The target is quercetin 2,3-dioxygenase from Rhodobacterales.

Target sequence: MKQVSFQEPAQPDRVGTFTIARALPNRAVNAVGPFLLLDHLPRREIAAGALPEPDGSFSHPHAGIVTFTYVMEGAMTHFDSLGNNSTVTAGGVQWMNAGNGIIHDEMLATPVRRDGGVLHSFQFWINLPAPNKIEPAQYMPVSSPDLPVVMLAGGRGEVKVLLGGYDGQSSPIPTYAGEFIWHVRIEPLATVDIALRAGLPVAGFLPTHGAVVGDAKIDAHTLIGLDARGGTLEITNPAVEPLDLLLFGGEAITDPIAMRGPFVMNRDGELTEAFREYRAGKFGQITYPADHAAHKS

Starting minibinder sequence: DESAEELEEEIEELEEELKEALEELEELEEDGDDDDDDDDDEELYRKIRRLAFRLFLKLEEYQDRGGEYNDDELFDLYQEIIRYFFR

Here is the predicted structure of the unmutated complex.
Amino acid sequence: MKQVSFQEPAQPDRVGTFTIARALPNRAVNAVGPFLLLDHLPRREIAAGALPEPDGSFSHPHAGIVTFTYVMEGAMTHFDSLGNNSTVTAGGVQWMNAGNGIIHDEMLATPVRRDGGVLHSFQFWINLPAPNKIEPAQYMPVSSPDLPVVMLAGGRGEVKVLLGGYDGQSSPIPTYAGEFIWHVRIEPLATVDIALRAGLPVAGFLPTHGAVVGDAKIDAHTLIGLDARGGTLEITNPAVEPLDLLLFGGEAITDPIAMRGPFVMNRDGELTEAFREYRAGKFGQITYPADHAAHKS
Amino acid sequence: DESAEELEEEIEELEEELKEALEELEELEEDGDDDDDDDDDEELYRKIRRLAFRLFLKLEEYQDRGGEYNDDELFDLYQEIIRYFFR
Repeated sequence: MKQVSFQEPAQPDRVGTFTIARALPNRAVNAVGPFLLLDHLPRREIAAGALPEPDGSFSHPHAGIVTFTYVMEGAMTHFDSLGNNSTVTAGGVQWMNAGNGIIHDEMLATPVRRDGGVLHSFQFWINLPAPNKIEPAQYMPVSSPDLPVVMLAGGRGEVKVLLGGYDGQSSPIPTYAGEFIWHVRIEPLATVDIALRAGLPVAGFLPTHGAVVGDAKIDAHTLIGLDARGGTLEITNPAVEPLDLLLFGGEAITDPIAMRGPFVMNRDGELTEAFREYRAGKFGQITYPADHAAHKS
Repeated sequence: DESAEELEEEIEELEEELKEALEELEELEEDGDDDDDDDDDEELYRKIRRLAFRLFLKLEEYQDRGGEYNDDELFDLYQEIIRYFFR
């Protein structure tokens, strides 16, 4: 039976007018397999018209990593220097392999900002193996119906496969280090079993309310690490509401990490080169539609 | 292309502008905790983000030219701002 090896409450921080809860890195670990960062944007109601038009001020570069966004509720819009313009709605994801450099801008989708609504989302940074850091950037949004949902034994829970695979079903998104992200949903007062491979680094995050995971009682908004044993992880939802749990993991990347701001490379010289390429315009630029507020800025 | 001296002056100006904007934010949070209109607060956050990003770019250029940046407090602050604003 797999057990919890550590638990760490996510740390709240402010990003503009939003509060986020950083689950990874934390006091226990700097990484889980290839995962370097997990930020939780807790479920929040947005009043109609409460926020000004996005003006492009969030536009920024990345290199050497994947950024991965899961929109559990609400909608987010993405623009990038490859010419992508995409909106991800509730239950969908977006995956941006920054590769050798890209500029992107991410914002609350216009219908949610204009009309109000709920936003509940997550962002991961996923490291790339060294050979993949020098490849061209690419972007892939995937809507909710195109992500597999696998029913757990006994019919009391399900696994939505955001990235990687589960029980023979796979997300359409590529992976480089066996990485996976699963949204596990468990019915009230139910216990389920999740089979996990031995030796694979795995963490879990509880975004809504607490649970019993293995033998441990875990509070909401807590990141847990799992031990290296193979076999079954037992998860109990002690509440009368459905439980949400994000499970994620993958093979550790053993290449050295050199990180400065939005650039994650292997060596300091590569950081310097990425910055020089960004300044030289090699990451491109975002072209906003003529009627977009960021175009007017 | 800026001279090294021009770059240092711009870094100093951005540092001061950022410091002033952060002080203004602190004053707003102390005085107006119950605000019916968030537009002014959001515009200040956007100004802070723009200043922080410009400062980041200028510091990276300065270091690329062989400069040494020794203001640890400001460097730590801009790194925190960069981490939370780059998603």

Every structure and effect described here is a computational prediction, and binding has not been measured.

## Mutant 1: Phe53→Leu and Glu60→Lys

Together, Phe53→Leu and Glu60→Lys in the binder's second helix are predicted to destabilize the complex. In the starting design, Phe53 rests against target Pro61 and Tyr278, while Glu60 lies against target Phe275 and forms a salt bridge with Arg260. The mutant cannot be placed reliably. Lysine may repel Arg260, but this pair cannot separate that from the loss of the ring. The starting design remains the parent.

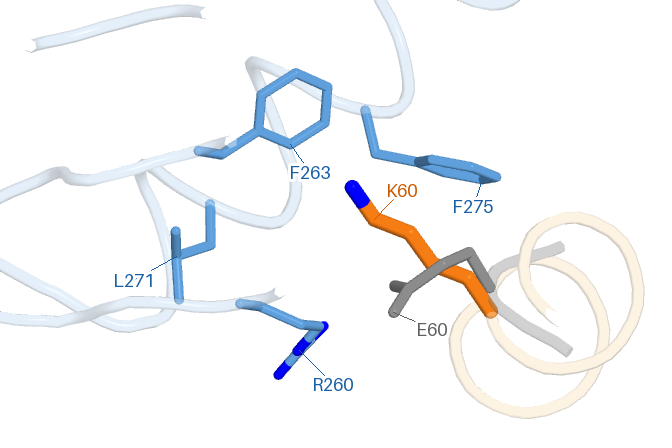
Glu60→Lys overlaid on the parent's pose, with the old side chain gray, the new one orange and target Arg260, Phe263, Leu271 and Phe275 blue. Here and below, any dashes link polar atoms that lie close in one sampled model; only those that persist from model to model count as bonds in the text.

## Mutant 2: Leu57→Ala

With Leu57→Ala, the modelled interface deteriorates. The leucine reaches from helix 2 to target Phe275 and Tyr278, and without it the binder finds no well-defined position. Alanine's methyl group is probably too short to cover this aromatic patch, and leucine stays.

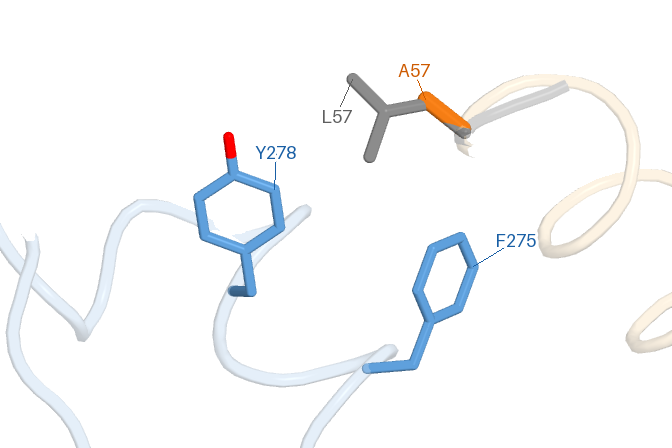
Leu57→Ala overlaid on the parent's pose, beside target Phe275 and Tyr278.

## Mutant 3: Tyr45→Leu, Arg49→Tyr and Ile82→Val

Computed binding holds about level with Tyr45→Leu, Arg49→Tyr and Ile82→Val. Leu45 still touches target Arg14 and Thr17 but lacks tyrosine's hydrogen bond to Arg14. Tyr49 stays against target Phe58 and exchanges a hydrogen bond to the Ser57 backbone for packing. Position 82, in helix 3, only grazes target Gly261 either way. None of the replacements is kept.

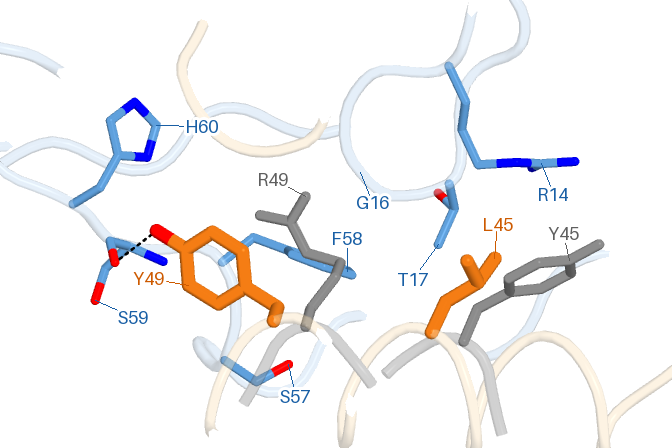
Arg49→Tyr and Tyr45→Leu among target Arg14, Gly16, Thr17, Ser57 and Phe58.

## Mutant 4: Glu80→Arg

Glu80→Arg, in helix 3, is predicted to stabilize the complex. Neither side chain has a lasting contact with the target, so the contacts offer no direct explanation. Elsewhere, binder Arg46 settles against target Phe58 and the backbone of binder Arg83 hydrogen-bonds to target Arg22, while binder Tyr45 loses its hydrogen bond to target Arg14. This mutant becomes the parent.

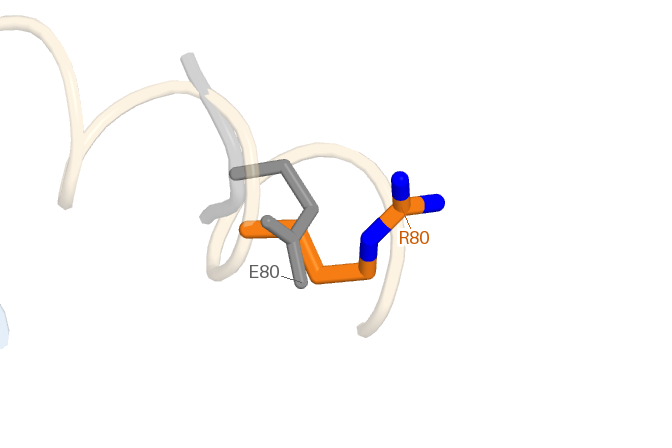
Glu80→Arg, with no target residue near enough to draw.

## Mutant 5: Leu57→Phe and Arg83→Met

The modelled interface improves with Leu57→Phe and Arg83→Met. In the parent, Leu57 reaches only target Tyr278, whereas Phe57 also meets Pro61 and Phe275. A larger ring plausibly fills the patch better, which fits the alanine result.

Met83 keeps the backbone hydrogen bond to target Arg22 and now lies against that residue, removing a close approach between positive charges. Either replacement could account for the gain, and both are carried forward.

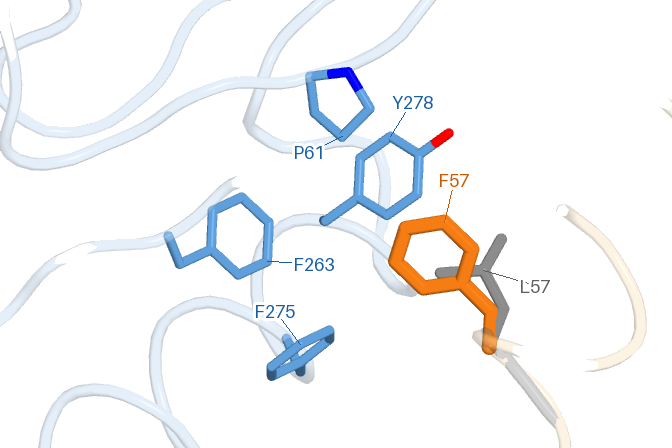
Leu57→Phe beside target Pro61, Phe263, Phe275 and Tyr278.

## Mutant 6: Asp39→Ser

Asp39→Ser, early in the binder's helix 2, leaves computed binding essentially unchanged. Both side chains merely brush target Ala50 and Pro52, so there seems to be little to gain or lose. The parent keeps its aspartate.

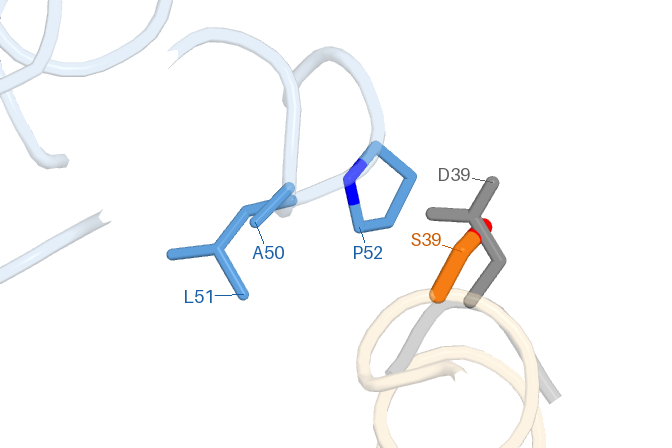
Binder Asp39→Ser near target Ala50, Leu51 and Pro52.

## Mutant 7: Arg49→Lys

Computed binding goes down sharply with Arg49→Lys. The parent's arginine lies against target Phe58 and hydrogen-bonds to His60 and the backbone of Ser57 and Phe58. The mutant has no dependable placement and is dropped. Lysine preserves the charge, so what is missing is probably arginine's flat guanidinium group, which can both stack and donate hydrogen bonds in several directions.

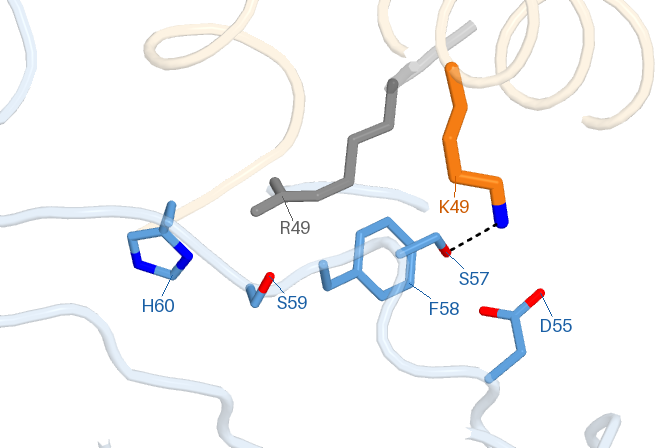
Arg49→Lys with target Asp55, Ser57, Phe58, Ser59 and His60.

## Mutant 8: Asp39→Arg and Asp41→Ile

Pairing Asp39→Arg with Asp41→Ile in helix 2 makes computed binding go up. Arg39 reaches the backbone of target Gly49 with a hydrogen bond that the shorter aspartate lacks. Ile41 gives up a salt bridge with target Arg14 and instead covers Gly16 and Thr17, a surface that may suit a nonpolar side chain.

Nearby, binder Glu42, Glu43 and Tyr45 gain contact with target Leu51, Pro52 and Phe58, respectively. Both replacements enter the parent, though their separate contributions are unknown.

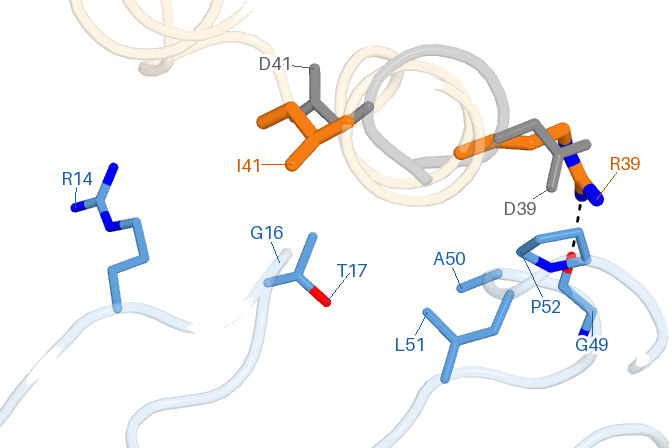
Asp39→Arg and Asp41→Ile near target Arg14, Gly16, Thr17, Gly49 and Pro52.

## Mutant 9: Glu61→Leu and Arg87→Tyr

Glu61→Leu with Arg87→Tyr is predicted to destabilize the complex severely. In the parent, Glu61 leans on target Arg279. Arg87, the binder's last residue, forms a salt bridge with target Asp39, touches Ile20 and Gln123, and hydrogen-bonds through its backbone to His60 and His104.

The mutant's position on the target is uncertain. Tyrosine cannot supply the salt bridge, making it the likelier cause, although Leu61 may contribute. Neither is kept.

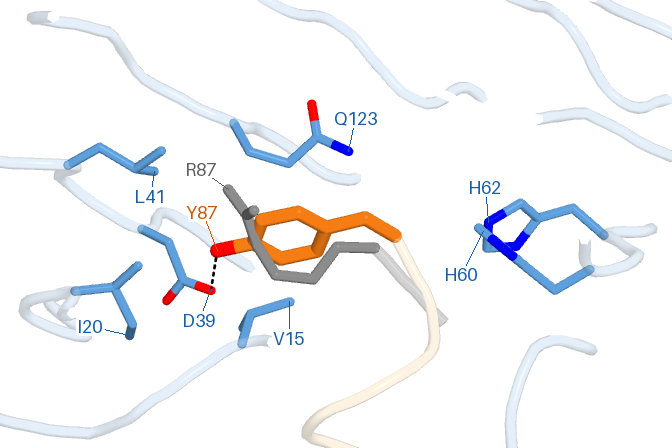
Arg87→Tyr among target Ile20, Asp39, His60, His62 and Gln123.

## Mutant 10: Phe53→Leu

On its own, Phe53→Leu has little predicted effect on the complex. The parent's ring sits against target His60 and Pro61, while leucine only skims Ser57 and Ser59, so that packing appears dispensable here. This points toward Lys60 as the problem in mutant 1, with the caveat that the parent has since changed. Phe53 stays.

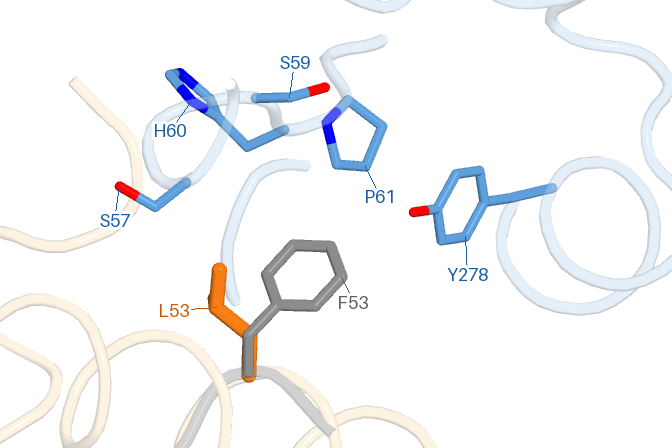
Phe53→Leu beside target Ser57, Ser59, His60, Pro61 and Tyr278.

## Mutant 11: Glu43→Leu, Arg49→Phe and Phe86→Ile

With Glu43→Leu, Arg49→Phe and Phe86→Ile, the modelled interface improves. Leu43 keeps the contact with target Pro52 and offers it a nonpolar partner. Phe49 loses arginine's hydrogen bonds but lies against target Ser57 and Phe58. Taken with the tyrosine and lysine mutants, this suggests that a flat group matters more here than charge.

In the binder's terminal loop, Ile86 still meets target His60, Gly261 and Pro262, adds Trp125, and loses a backbone hydrogen bond to His62. Binder Gln79 also gains a hydrogen bond to the target's Gly261 backbone. No replacement can be credited alone, and all three are carried forward.

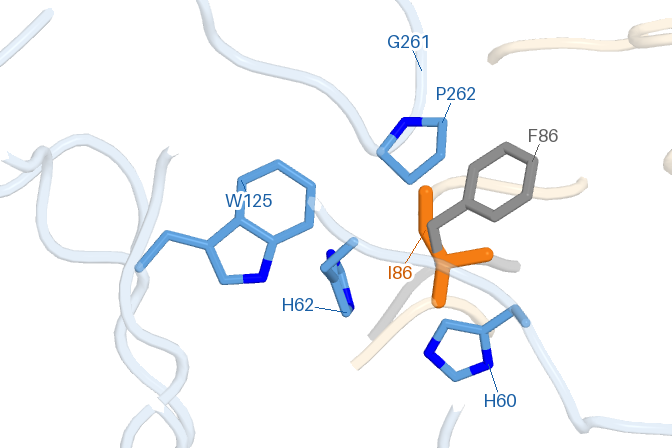
Phe86→Ile among target His60, His62, Trp125, Gly261 and Pro262.

## Mutant 12: Asp38→Gln

Computed binding barely moves with Asp38→Gln in helix 2. Aspartate touches target Thr17 and forms a salt bridge with Arg44, whereas glutamine rests on target Leu51. The exchange may be roughly even, and the parent is retained.

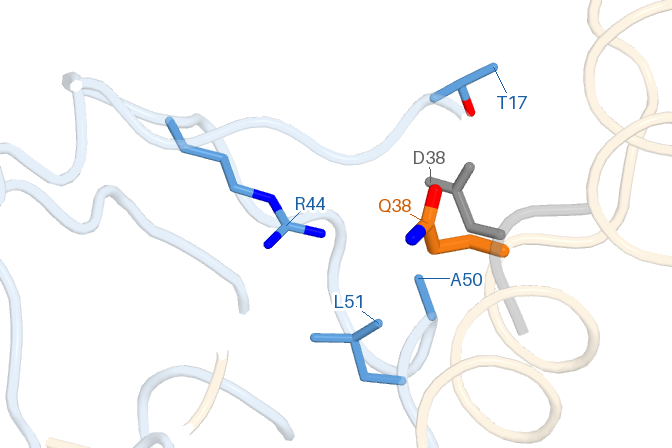
Asp38→Gln near target Thr17, Arg44, Ala50 and Leu51.

## Mutant 13: Tyr45→Ile and Glu60→Met

The modelled interface is about as good after Tyr45→Ile and Glu60→Met as before. Ile45 keeps contact with target Val15 and Gly16 and adds Phe18 and Phe58. Met60 still lies along target Arg260 and Phe275, without the salt bridge. That bridge may be dispensable, or the added packing may offset its loss. Neither replacement is adopted.

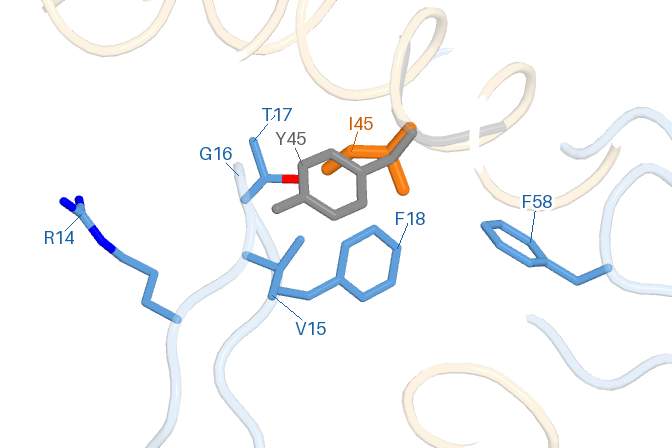
Tyr45→Ile beside target Val15, Gly16, Phe18 and Phe58.

## Mutant 14: Phe49→Leu and Phe85→Ile

Phe49→Leu combined with Phe85→Ile is predicted to destabilize the complex. Leu49 keeps target Phe58 but loses Ser57. In helix 3, Phe85 presses against target Val15 and Phe58, whereas isoleucine scarcely reaches Phe58 and His60. Binder Gln79 also loses its hydrogen bond to target Gly261. The smaller side chains probably leave the surface around Phe58 less well covered, though either could dominate. The parent stands.

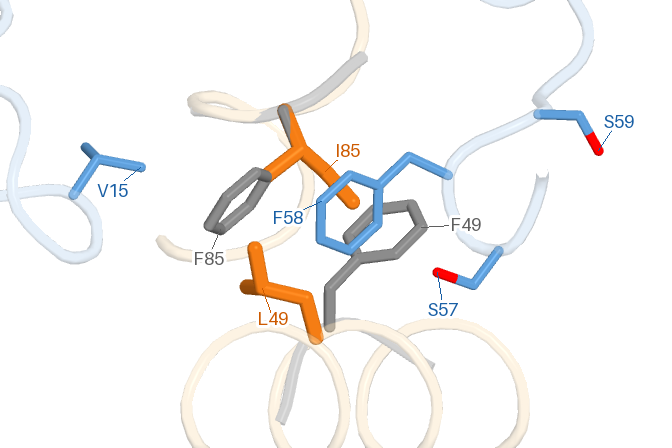
Phe85→Ile and Phe49→Leu with target Val15, Ser57, Phe58 and Ser59.

## Mutant 15: Leu43→Pro, Arg50→Gln and Phe85→Glu

Computed binding goes down with Leu43→Pro, Arg50→Gln and Phe85→Glu. Pro43 loses touch with target Pro52 and may distort helix 2. Gln50 rests on target Ser57, as arginine does. Glu85 loses target Val15 and brings a charge against Phe58. Both mutants lacking Phe85 fare worse, which hints that its ring matters, but neither isolates it. These replacements are discarded.

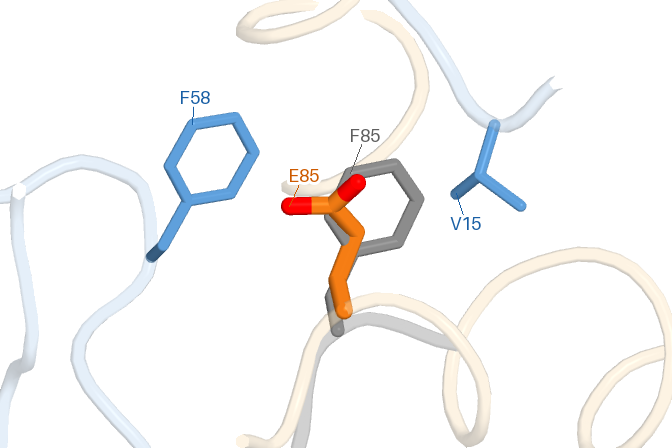
Phe85→Glu beside target Val15 and Phe58.

## The final design

Mutant 11 is the best design overall, with a confidently modelled interface and computed binding far above the start. It carries Asp39→Arg, Asp41→Ile, Glu43→Leu, Arg49→Phe, Leu57→Phe, Glu80→Arg, Arg83→Met and Phe86→Ile.

Final sequence: DESAEELEEEIEELEEELKEALEELEELEEDGDDDDDDRDIELLYRKIFRLAFRLFFKLEEYQDRGGEYNDDELFDLYQRIIMYFIR

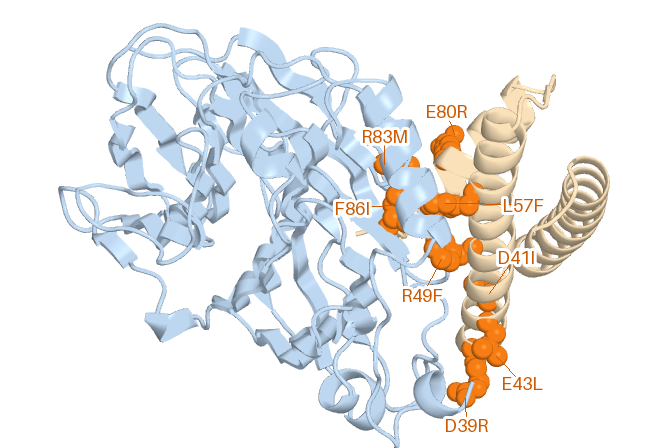
The final complex, with the target pale blue, the binder pale orange and side chains that differ from the start as orange spheres.

## What this target wants

Along binder helix 2, the predictions favor a large hydrophobic side chain at position 57, against target Pro61, Phe275 and Tyr278, and a flat one at 49, against target Phe58. Nonpolar residues at 41 and 43 and arginine at 39 are favored as parts of combinations. Binder Arg46 and Asp64 pair with target Asp55 and with Arg276 and Arg279, respectively, though their importance is untested. Positions 38, 45 and 53 appear more forgiving.

Toward the binder's C-terminus, the predictions favor hydrophobic residues at 83 and 86 near target Trp125, an aromatic ring at 85, and arginine at 87 facing target Asp39, all on evidence from combined replacements. Arginine at 80 helps without an evident contact.

The predictions argue against alanine at binder position 57 and lysine at 49. Less directly, they also discourage lysine at 60, proline at 43, and giving up Phe85 or Arg87.